Reading a nanobody interface on PBS lyase

The surface this nanobody covers on a bacterial PBS lyase is largely hydrophobic: helices present leucine, methionine and tryptophan, neighbouring strands add aromatic rings, and acidic residues lie among them.

Target sequence: MLPSSRDRTMPPICPFCRQRIERPVELDGLWFEFDGGVCSCGAHYTLDPTARNGGAVMLQALVQACGGDWDLALTKAPGVDYEEGFLGRYNALTHRVGGKAFGTIYFIRLLSRPGEPEKVPAEPERPENT

Starting nanobody: EVQLLESGGGEVQPGGSLRLSCAASGFPISDYFLSWYRQAPGKQREWVSIITNSGSTYYAESVKGRFTISRDNAKNTLYLQMSSLRAEDTAVYYCARIDINGGPSFQFDIQIYWGQGTLVTVKP

A model of the two together, with the target as the first chain:
């Protein structure tokens, strides 16, 4: 029982949908190396507890988003096939951000396939006249 | 200089076995994700297997249970043990190093460095 070093921390919030995320946990039964989870918006996230594994941690999130399909994941292009985000200063013991912590949670969210027709409304915006 | 040199390809009967080797130089293989790919005549190159820097292994569904990826860090060599070979396994097999850049200070990116390939032919 030790006092918290800082009390000005916040819950971790998904950078895409702004909902609180669940604590990263060991993923089920499989060989994924880093703790992670899935946000209600479909973003997959993984925890880098040391901030020294950024590429590997993000690749795991991408493979998770692709259903464990490494071939598919390794063909995806950033900004075209998926978007990325992160939360720094994450404390895995408290499940909070903003304190003295070095953990980083990385987020991958697949985008709509670029070859699909662009007629699915995503957000209300001014209609463009043809 | 980064180099990847495959060997061990050849002709084999259906149901046979081969072991491919990939001798790496210019970097320690224990620090990298390493992978095997293959390219059959007239087809796109396809992923076969990967070993992570922590030693975890993953396989394409078409080879799972028949192929085993491994490495020997002291010899700086990656292996692919192939068994129960089928005609559809005929391909040029490539060793690959997967470079992954990421983190808050870096844009996430994946680069693949290829070996020269070794031909595996499974006779009809």
């Amino acid at each position: 029982m030790l006092p918290s070093s800082r009390d000005r921390t916040m819950p971790p919030i998904c950078p895409f949908c702004r909902q609180r995320i669940e604590r990263p946990v060991e993923l089920d039964g499989l060989w994924f190396e880093f703790d992670g989870g899935v946000c209600s918006c479909g973003a997959h996230y993984t925890l880098d507890p040391t901030a020294r594994n950024g590429g590997a941690v993000m690749l795991q999130a991408l493979v998770q988003a692709c259903g464990g399909d490494w071939d598919l994941a390794l063909t995806k292009a950033p900004g075209v096939d998926y978007e990325e985000g992160f939360l720094g200063r994450y404390n895995a013991l408290t499940h909070r951000v903003g304190g003295k912590a070095f953990g980083t949670i990385y987020f991958i969210r697949l985008l709509s396939r670029p070859g699909e027709p662009e007629k699915v409304p995503a957000e209300p915006e001014r209609p463009e006249n043809t | 200089e980064v180099q990847l040199l495959e060997s061990g390809g050849g002709e084999v009967q259906p149901g046979g076995s081969l072991r491919l080797s990939c001798a790496a130089s210019g970097f320690p293989i224990s620090d990298y994700f390493l992978s095997w790919y293959r390219q059959a005549p007239g087809k796109q190159r396809e992923w076969v297997s990967i070993i992570t820097n922590s030693g975890s292994t993953y396989y394409a569904e078409s080879v799972k249970g028949r192929f085993t990826i491994s490495r020997d860090n002291a010899k700086n060599t990656l292996y692919l043990q192939m068994s129960s070979l089928r005609a559809e396994d005929t391909a040029v097999y490539y060793c690959a190093r997967i470079d992954i850049n990421g983190g808050p200070s870096f844009q996430f990116d994946i680069q693949i460095y290829w070996g020269q390939g070794t031909l595996v032919t499974v006779k009809p």

Every structure and binding outcome here is a computational prediction, not a measurement. Numbering runs sequentially along each chain, without an antibody scheme.

At the start, the binder's Phe33 (CDR1), Trp47 (framework), Ile50 and Tyr58 (CDR2) gather around target Trp70, while Ile100 and Phe108 (CDR3) meet target Leu59. All mutations are in the binder, each made on the current lead, initially this starting design.

1. Problem: Were the binder to carry Gly103Ser and Ile112Tyr, how would it fare? Solution: Likely far worse than the current lead. In CDR3, Gly103 grazes target Gly54, Gly55, Met58 and Tyr106, while Ile112 has no steady partner. The mutant cannot be placed reliably. The loop may need glycine's flexibility, but either mutation could be responsible.

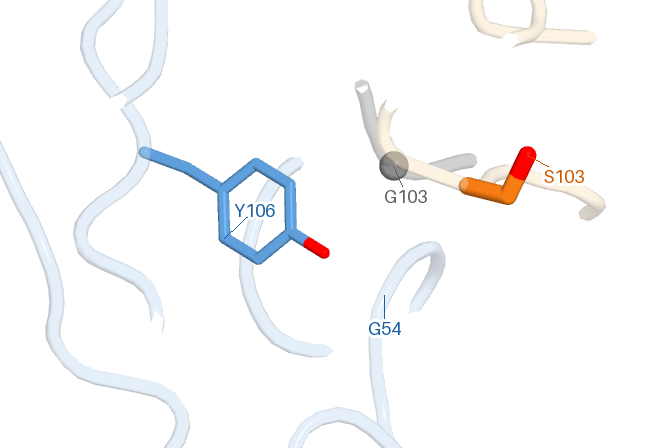
Gly103Ser near target Gly54 and Tyr106, with the old side chain gray, the new one orange and target residues blue. Each close-up shows one of several predicted models, with close polar atoms joined by dashes; the text follows the consensus of the predictions, so the two can differ.

2. Problem: Does the Thr52Leu, Gln107Pro mutant enhance binding? Solution: No, it reduces predicted binding. Thr52 (CDR2) and Gln107 (CDR3) only brush target Glu33 and Glu84, respectively. Both replacements remove polar groups near acids, but without a dependable pose the cause stays open.

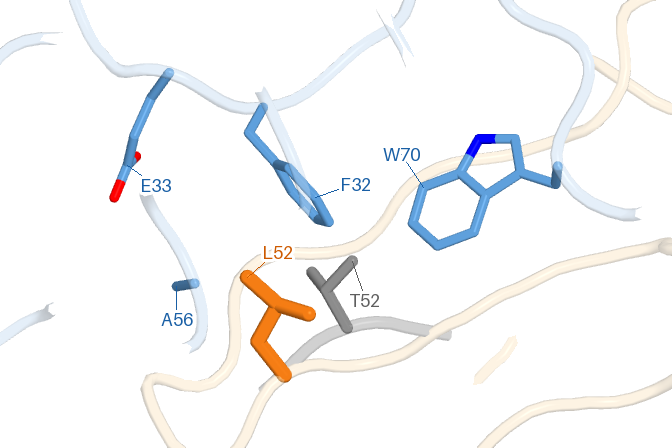
Thr52Leu with target Phe32, Glu33, Ala56 and Trp70.

3. Problem: Evaluate Phe33Tyr with Gly103His: better, worse or equivalent? Solution: A worse binder, as predicted. Phe33 rests against target Ala56, Leu59 and Trp70, where a hydroxyl may be costly to bury, and histidine adds bulk where Gly103 skims the target. The mutant's placement is too uncertain to check either idea.

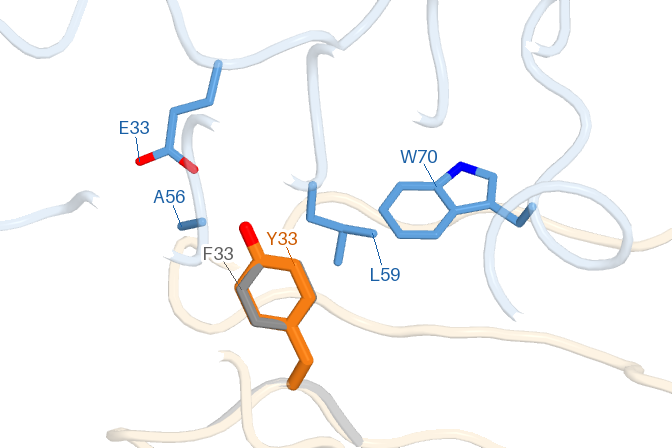
Phe33Tyr, overlaid on the earlier pose, with target Ala56, Leu59 and Trp70.

4. Problem: How would a binder carrying Asp109Tyr and Ile112Tyr fare? Solution: Likely worse than the current lead. Neither original CDR3 residue holds a steady contact, and the mutant finds no convincing pose, so contacts do not explain the loss.

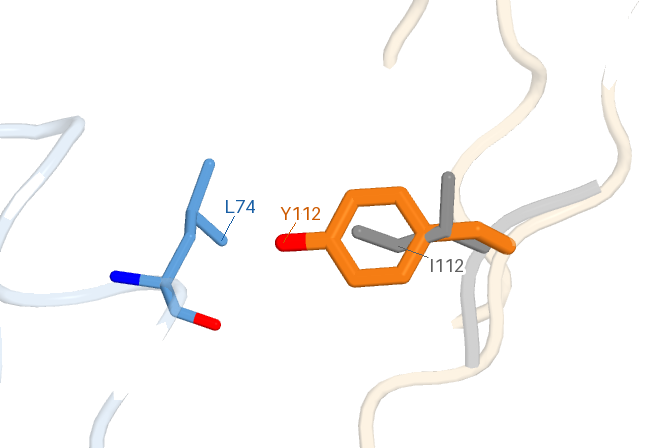
Ile112Tyr with target Leu74.

5. Problem: Do Ile100Leu and Asp109Tyr enhance binding? Solution: Yes, predicted binding improves, and this mutant becomes the current lead. Leu100 keeps isoleucine's contacts with target Gly55 and Leu59. Tyr109 reaches target Pro78, where aspartate had no partner, and aromatic rings often sit well against proline. The pose shifts, adding contacts from binder Trp47 to target Leu74 and binder Gln107 to target Pro78, plus a hydrogen bond from binder Ser56 to target Glu33. Neither mutation alone can take the credit.

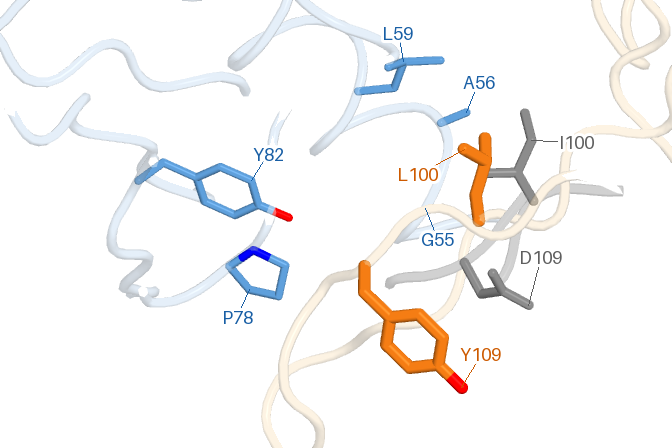
Ile100Leu and Asp109Tyr with target Gly55, Leu59, Pro78 and Tyr82.

6. Problem: Is the Thr52Leu, Ile98Leu mutant better, worse or equivalent? Solution: Worse, by prediction. Position 52 still skims target Glu33, and position 98 (CDR3) target Leu74. However, the binder shifts: its Trp47 leaves target Asp71 and its Glu46 approaches that acid, suggesting charge repulsion.

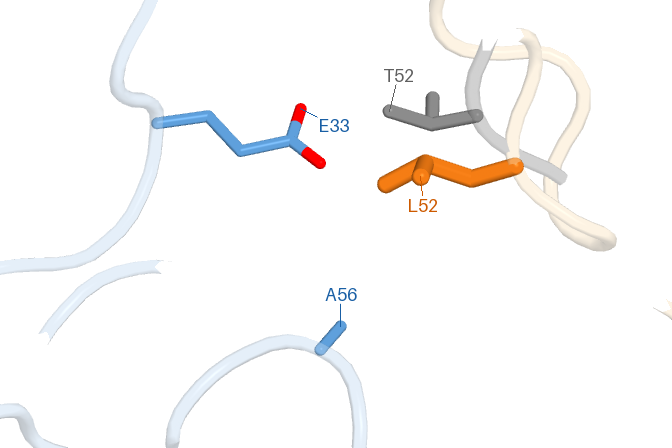
Thr52Leu with target Glu33 and Ala56.

7. Problem: Were the binder to carry Ser56Glu and Leu100Ile, how would it compare? Solution: Likely far worse. Ser56 (CDR2) hydrogen-bonds to target Glu33, which glutamate would plausibly repel. Leu100Ile restores the starting residue at the contact with target Gly55 and Leu59, and may also contribute. No reliable pose emerges.

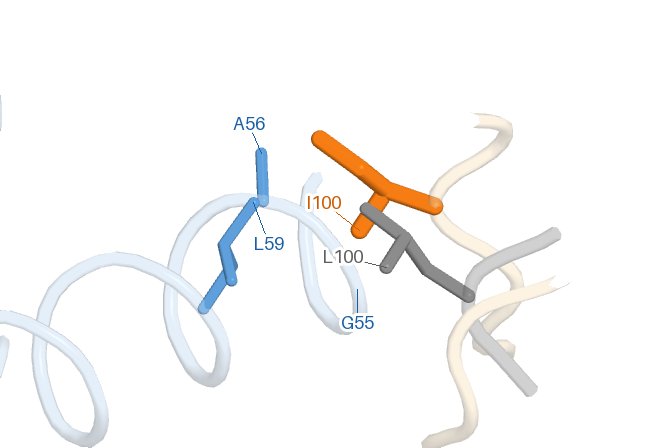
Leu100Ile with target Gly55, Ala56 and Leu59.

8. Problem: Does pairing Thr52Leu with Ile112Tyr enhance binding? Solution: No, predicted binding falls sharply. The original residues lightly touch target Glu33 and Leu74, respectively, and the mutant's position is unresolved. Both mutations have lost in other pairings, hinting that extra bulk suits neither site.

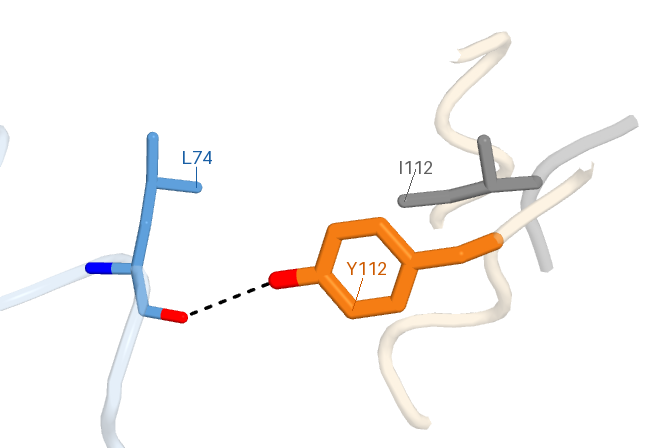
Ile112Tyr beside target Leu74.

9. Problem: Evaluate Phe33Met with Asn53Gln: better, worse or equivalent? Solution: A far worse binder is expected. Phe33 lies against target Ala56 and Leu59, while binder Asn53 (CDR2) grazes the target's own Asn53. Flexible methionine may replace a flat ring poorly, though there is no trustworthy pose to show it.

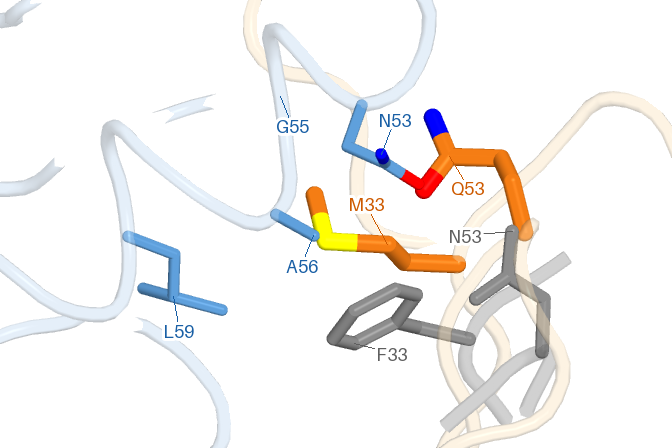
Phe33Met and Asn53Gln with target Asn53, Ala56 and Leu59.

10. Problem: How would the binder fare with Leu100Gln and Gln107Tyr? Solution: Likely far worse than the current lead. Leu100 covers target Gly55 and Leu59, and Gln107 meets target Pro78 and Glu84. The mutant has no settled placement. A polar amide at 100 may suit that greasy patch badly, although the tyrosine could also matter.

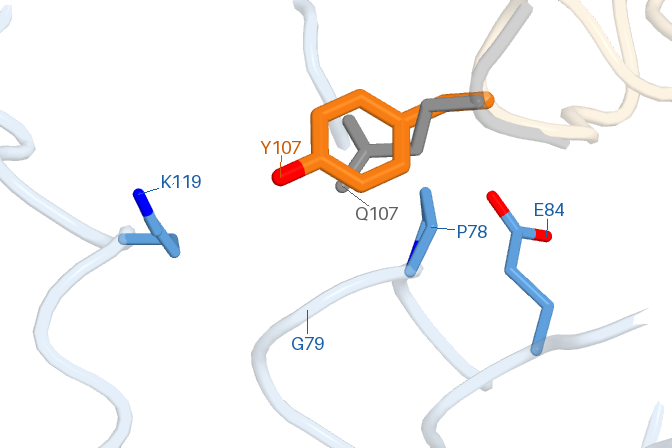
Gln107Tyr with target Pro78, Gly79 and Glu84.

11. Problem: Does the Gln107Pro, Gln111Ser mutant enhance binding? Solution: Yes, modelled binding improves, and both mutations join the current lead. Pro107 keeps target Pro78 but gives up Glu84, while CDR3 position 111 remains without a steady partner. As the pose shifts, binder Phe33 gains target Trp31, and binder Tyr58 contacts target Leu30 and hydrogen-bonds to its backbone. Binder Ser56 loses its bond to target Glu33. Proline may stiffen the loop helpfully, but it also appears in the losing mutant 2, so context or Ser111 matters.

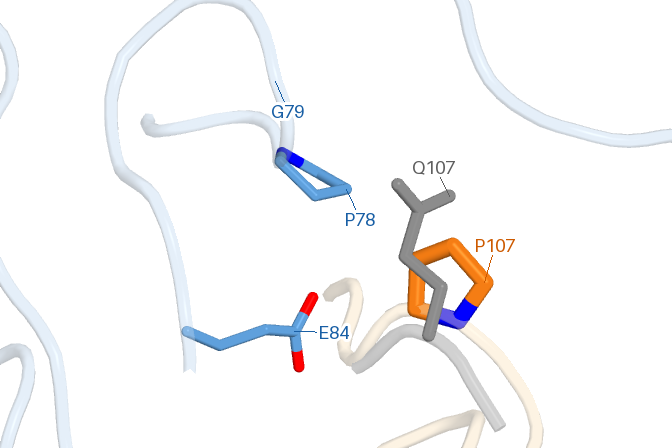
Gln107Pro with target Pro78, Gly79 and Glu84.

12. Problem: Is Tyr58Trp with Ile112Glu better, worse or equivalent? Solution: Far worse, as computed. Tyr58 nestles among target Leu30, Trp31 and Trp70, whereas Ile112 has no lasting contact. Tryptophan is larger and lacks the hydroxyl that presumably bonds to the target backbone. That explanation is tentative, since the mutant cannot be positioned with confidence.

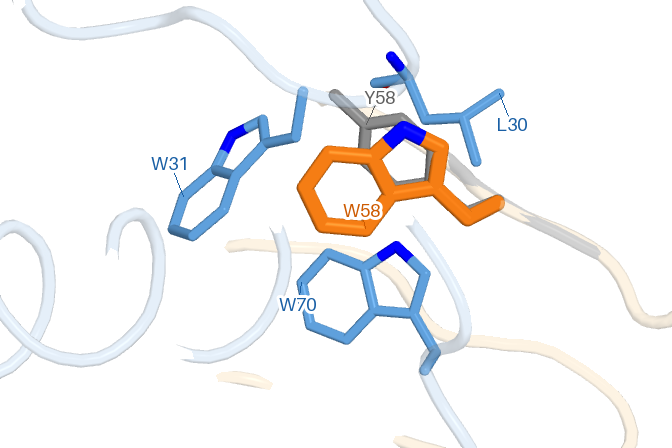
Tyr58Trp, overlaid on the earlier pose, with target Leu30, Trp31 and Trp70.

13. Problem: Were the binder to carry Ile98Leu and Pro107His, how would it fare? Solution: Likely worse. Position 98 still grazes target Leu74. His107 trades target Pro78 for contact and a hydrogen bond with Glu84, but the pose moves and binder Ile110 leaves target Leu74. The new bond apparently does not repay the lost hydrophobic contact.

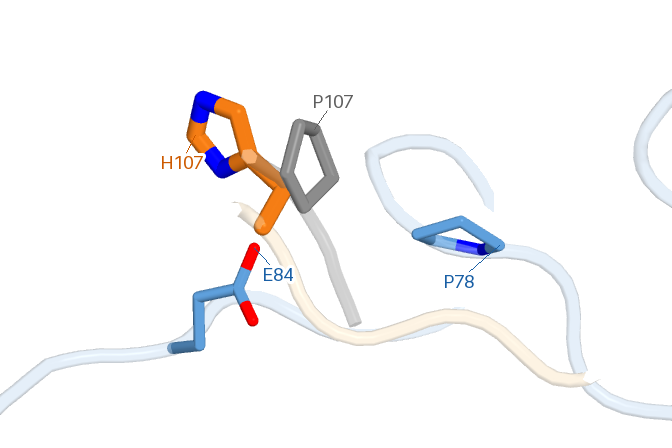
Pro107His with target Pro78 and Glu84.

14. Problem: Do Asn53Tyr and Ser54Gly enhance binding? Solution: No, expected binding drops. In CDR2, previously unengaged position 53 now reaches target Ala56, and position 54 still brushes target Glu33. Yet binder Phe33 loses target Trp31, and binder Tyr58 its bond to the target Leu30 backbone, which may outweigh the gain.

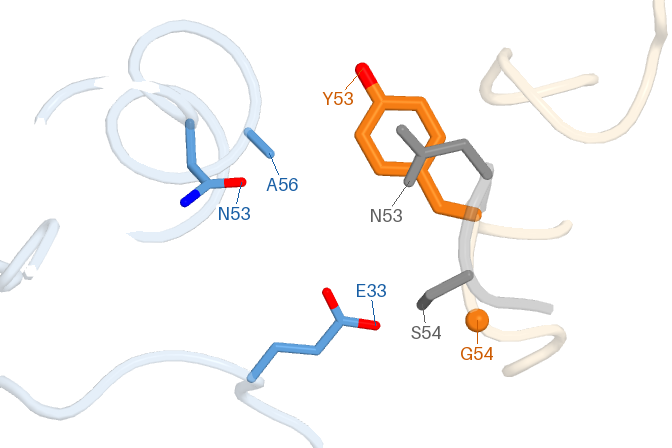
Asn53Tyr and Ser54Gly with target Glu33, Asn53 and Ala56.

15. Problem: Evaluate Tyr58Arg with Phe106Lys: better, worse or equivalent? Solution: A far worse binder is predicted. Arg58 still lies against target Leu30, Trp31 and Trp70, but lacks the backbone hydrogen bond. Lys106 (CDR3) loses phenylalanine's faint touch on target Glu84. Together with mutant 12, this suggests that tyrosine's shape and bond matter, though neither mutant isolates them.

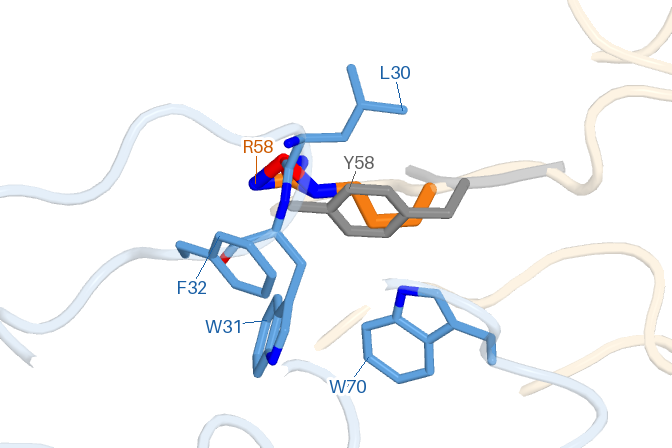
Tyr58Arg with target Leu30, Trp31 and Trp70.

16. Problem: How would a binder carrying Leu100Tyr and Ser111Gly compare? Solution: Likely far worse than the current lead. Tyr100 keeps target Gly55 but swaps Leu59 for Ala56, and position 111 stays unengaged. In the shifted pose, binder Ile98 gains target Leu74, but binder Pro107 and Tyr109 leave target Pro78, and the binder's Phe108 backbone loses its hydrogen bond to target Tyr82. The larger ring or the more flexible glycine may displace CDR3.

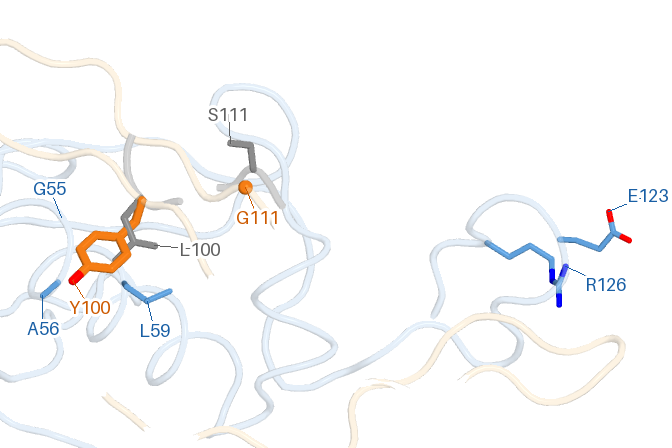
Leu100Tyr and Ser111Gly with target Gly55, Ala56 and Leu59.

The best design overall is mutant 11, carrying Ile100Leu, Gln107Pro, Asp109Tyr and Gln111Ser. It is predicted to bind far better than the start, with moderate confidence in its interface.

Final sequence: EVQLLESGGGEVQPGGSLRLSCAASGFPISDYFLSWYRQAPGKQREWVSIITNSGSTYYAESVKGRFTISRDNAKNTLYLQMSSLRAEDTAVYYCARIDLNGGPSFPFYISIYWGQGTLVTVKP

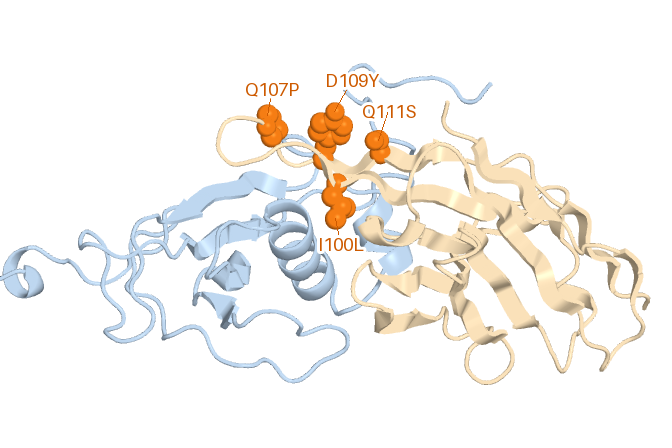
The final complex, target pale blue and binder pale orange, with side chains that differ from the start as orange spheres.

So what does this target want? The predictions favor hydrophobic cover for its helices and the nearby loop: binder Phe33 on target Trp31, Ala56 and Leu59, binder Trp47 and Ile50 on target Trp70, and binder Tyr58 supplying both a ring and a hydrogen bond to the target Leu30 backbone. In CDR3, they favor aliphatic Leu100 and Ile110 against target Leu59 and Leu74, respectively, and the rings of Pro107 and Tyr109 against target Pro78. Binder Phe108 spans target Gly55, Met58, Leu59 and Tyr82, while its backbone bonds to target Tyr82 and Glu84.

Because the mutations come in pairs, the cautions are inferences. The predictions disfavor replacing binder Phe33, Tyr58, Gly103 or Ile112, putting leucine at 52 or 98, placing a polar or bulky residue at 100, and bringing acids near target Glu33 or Asp71.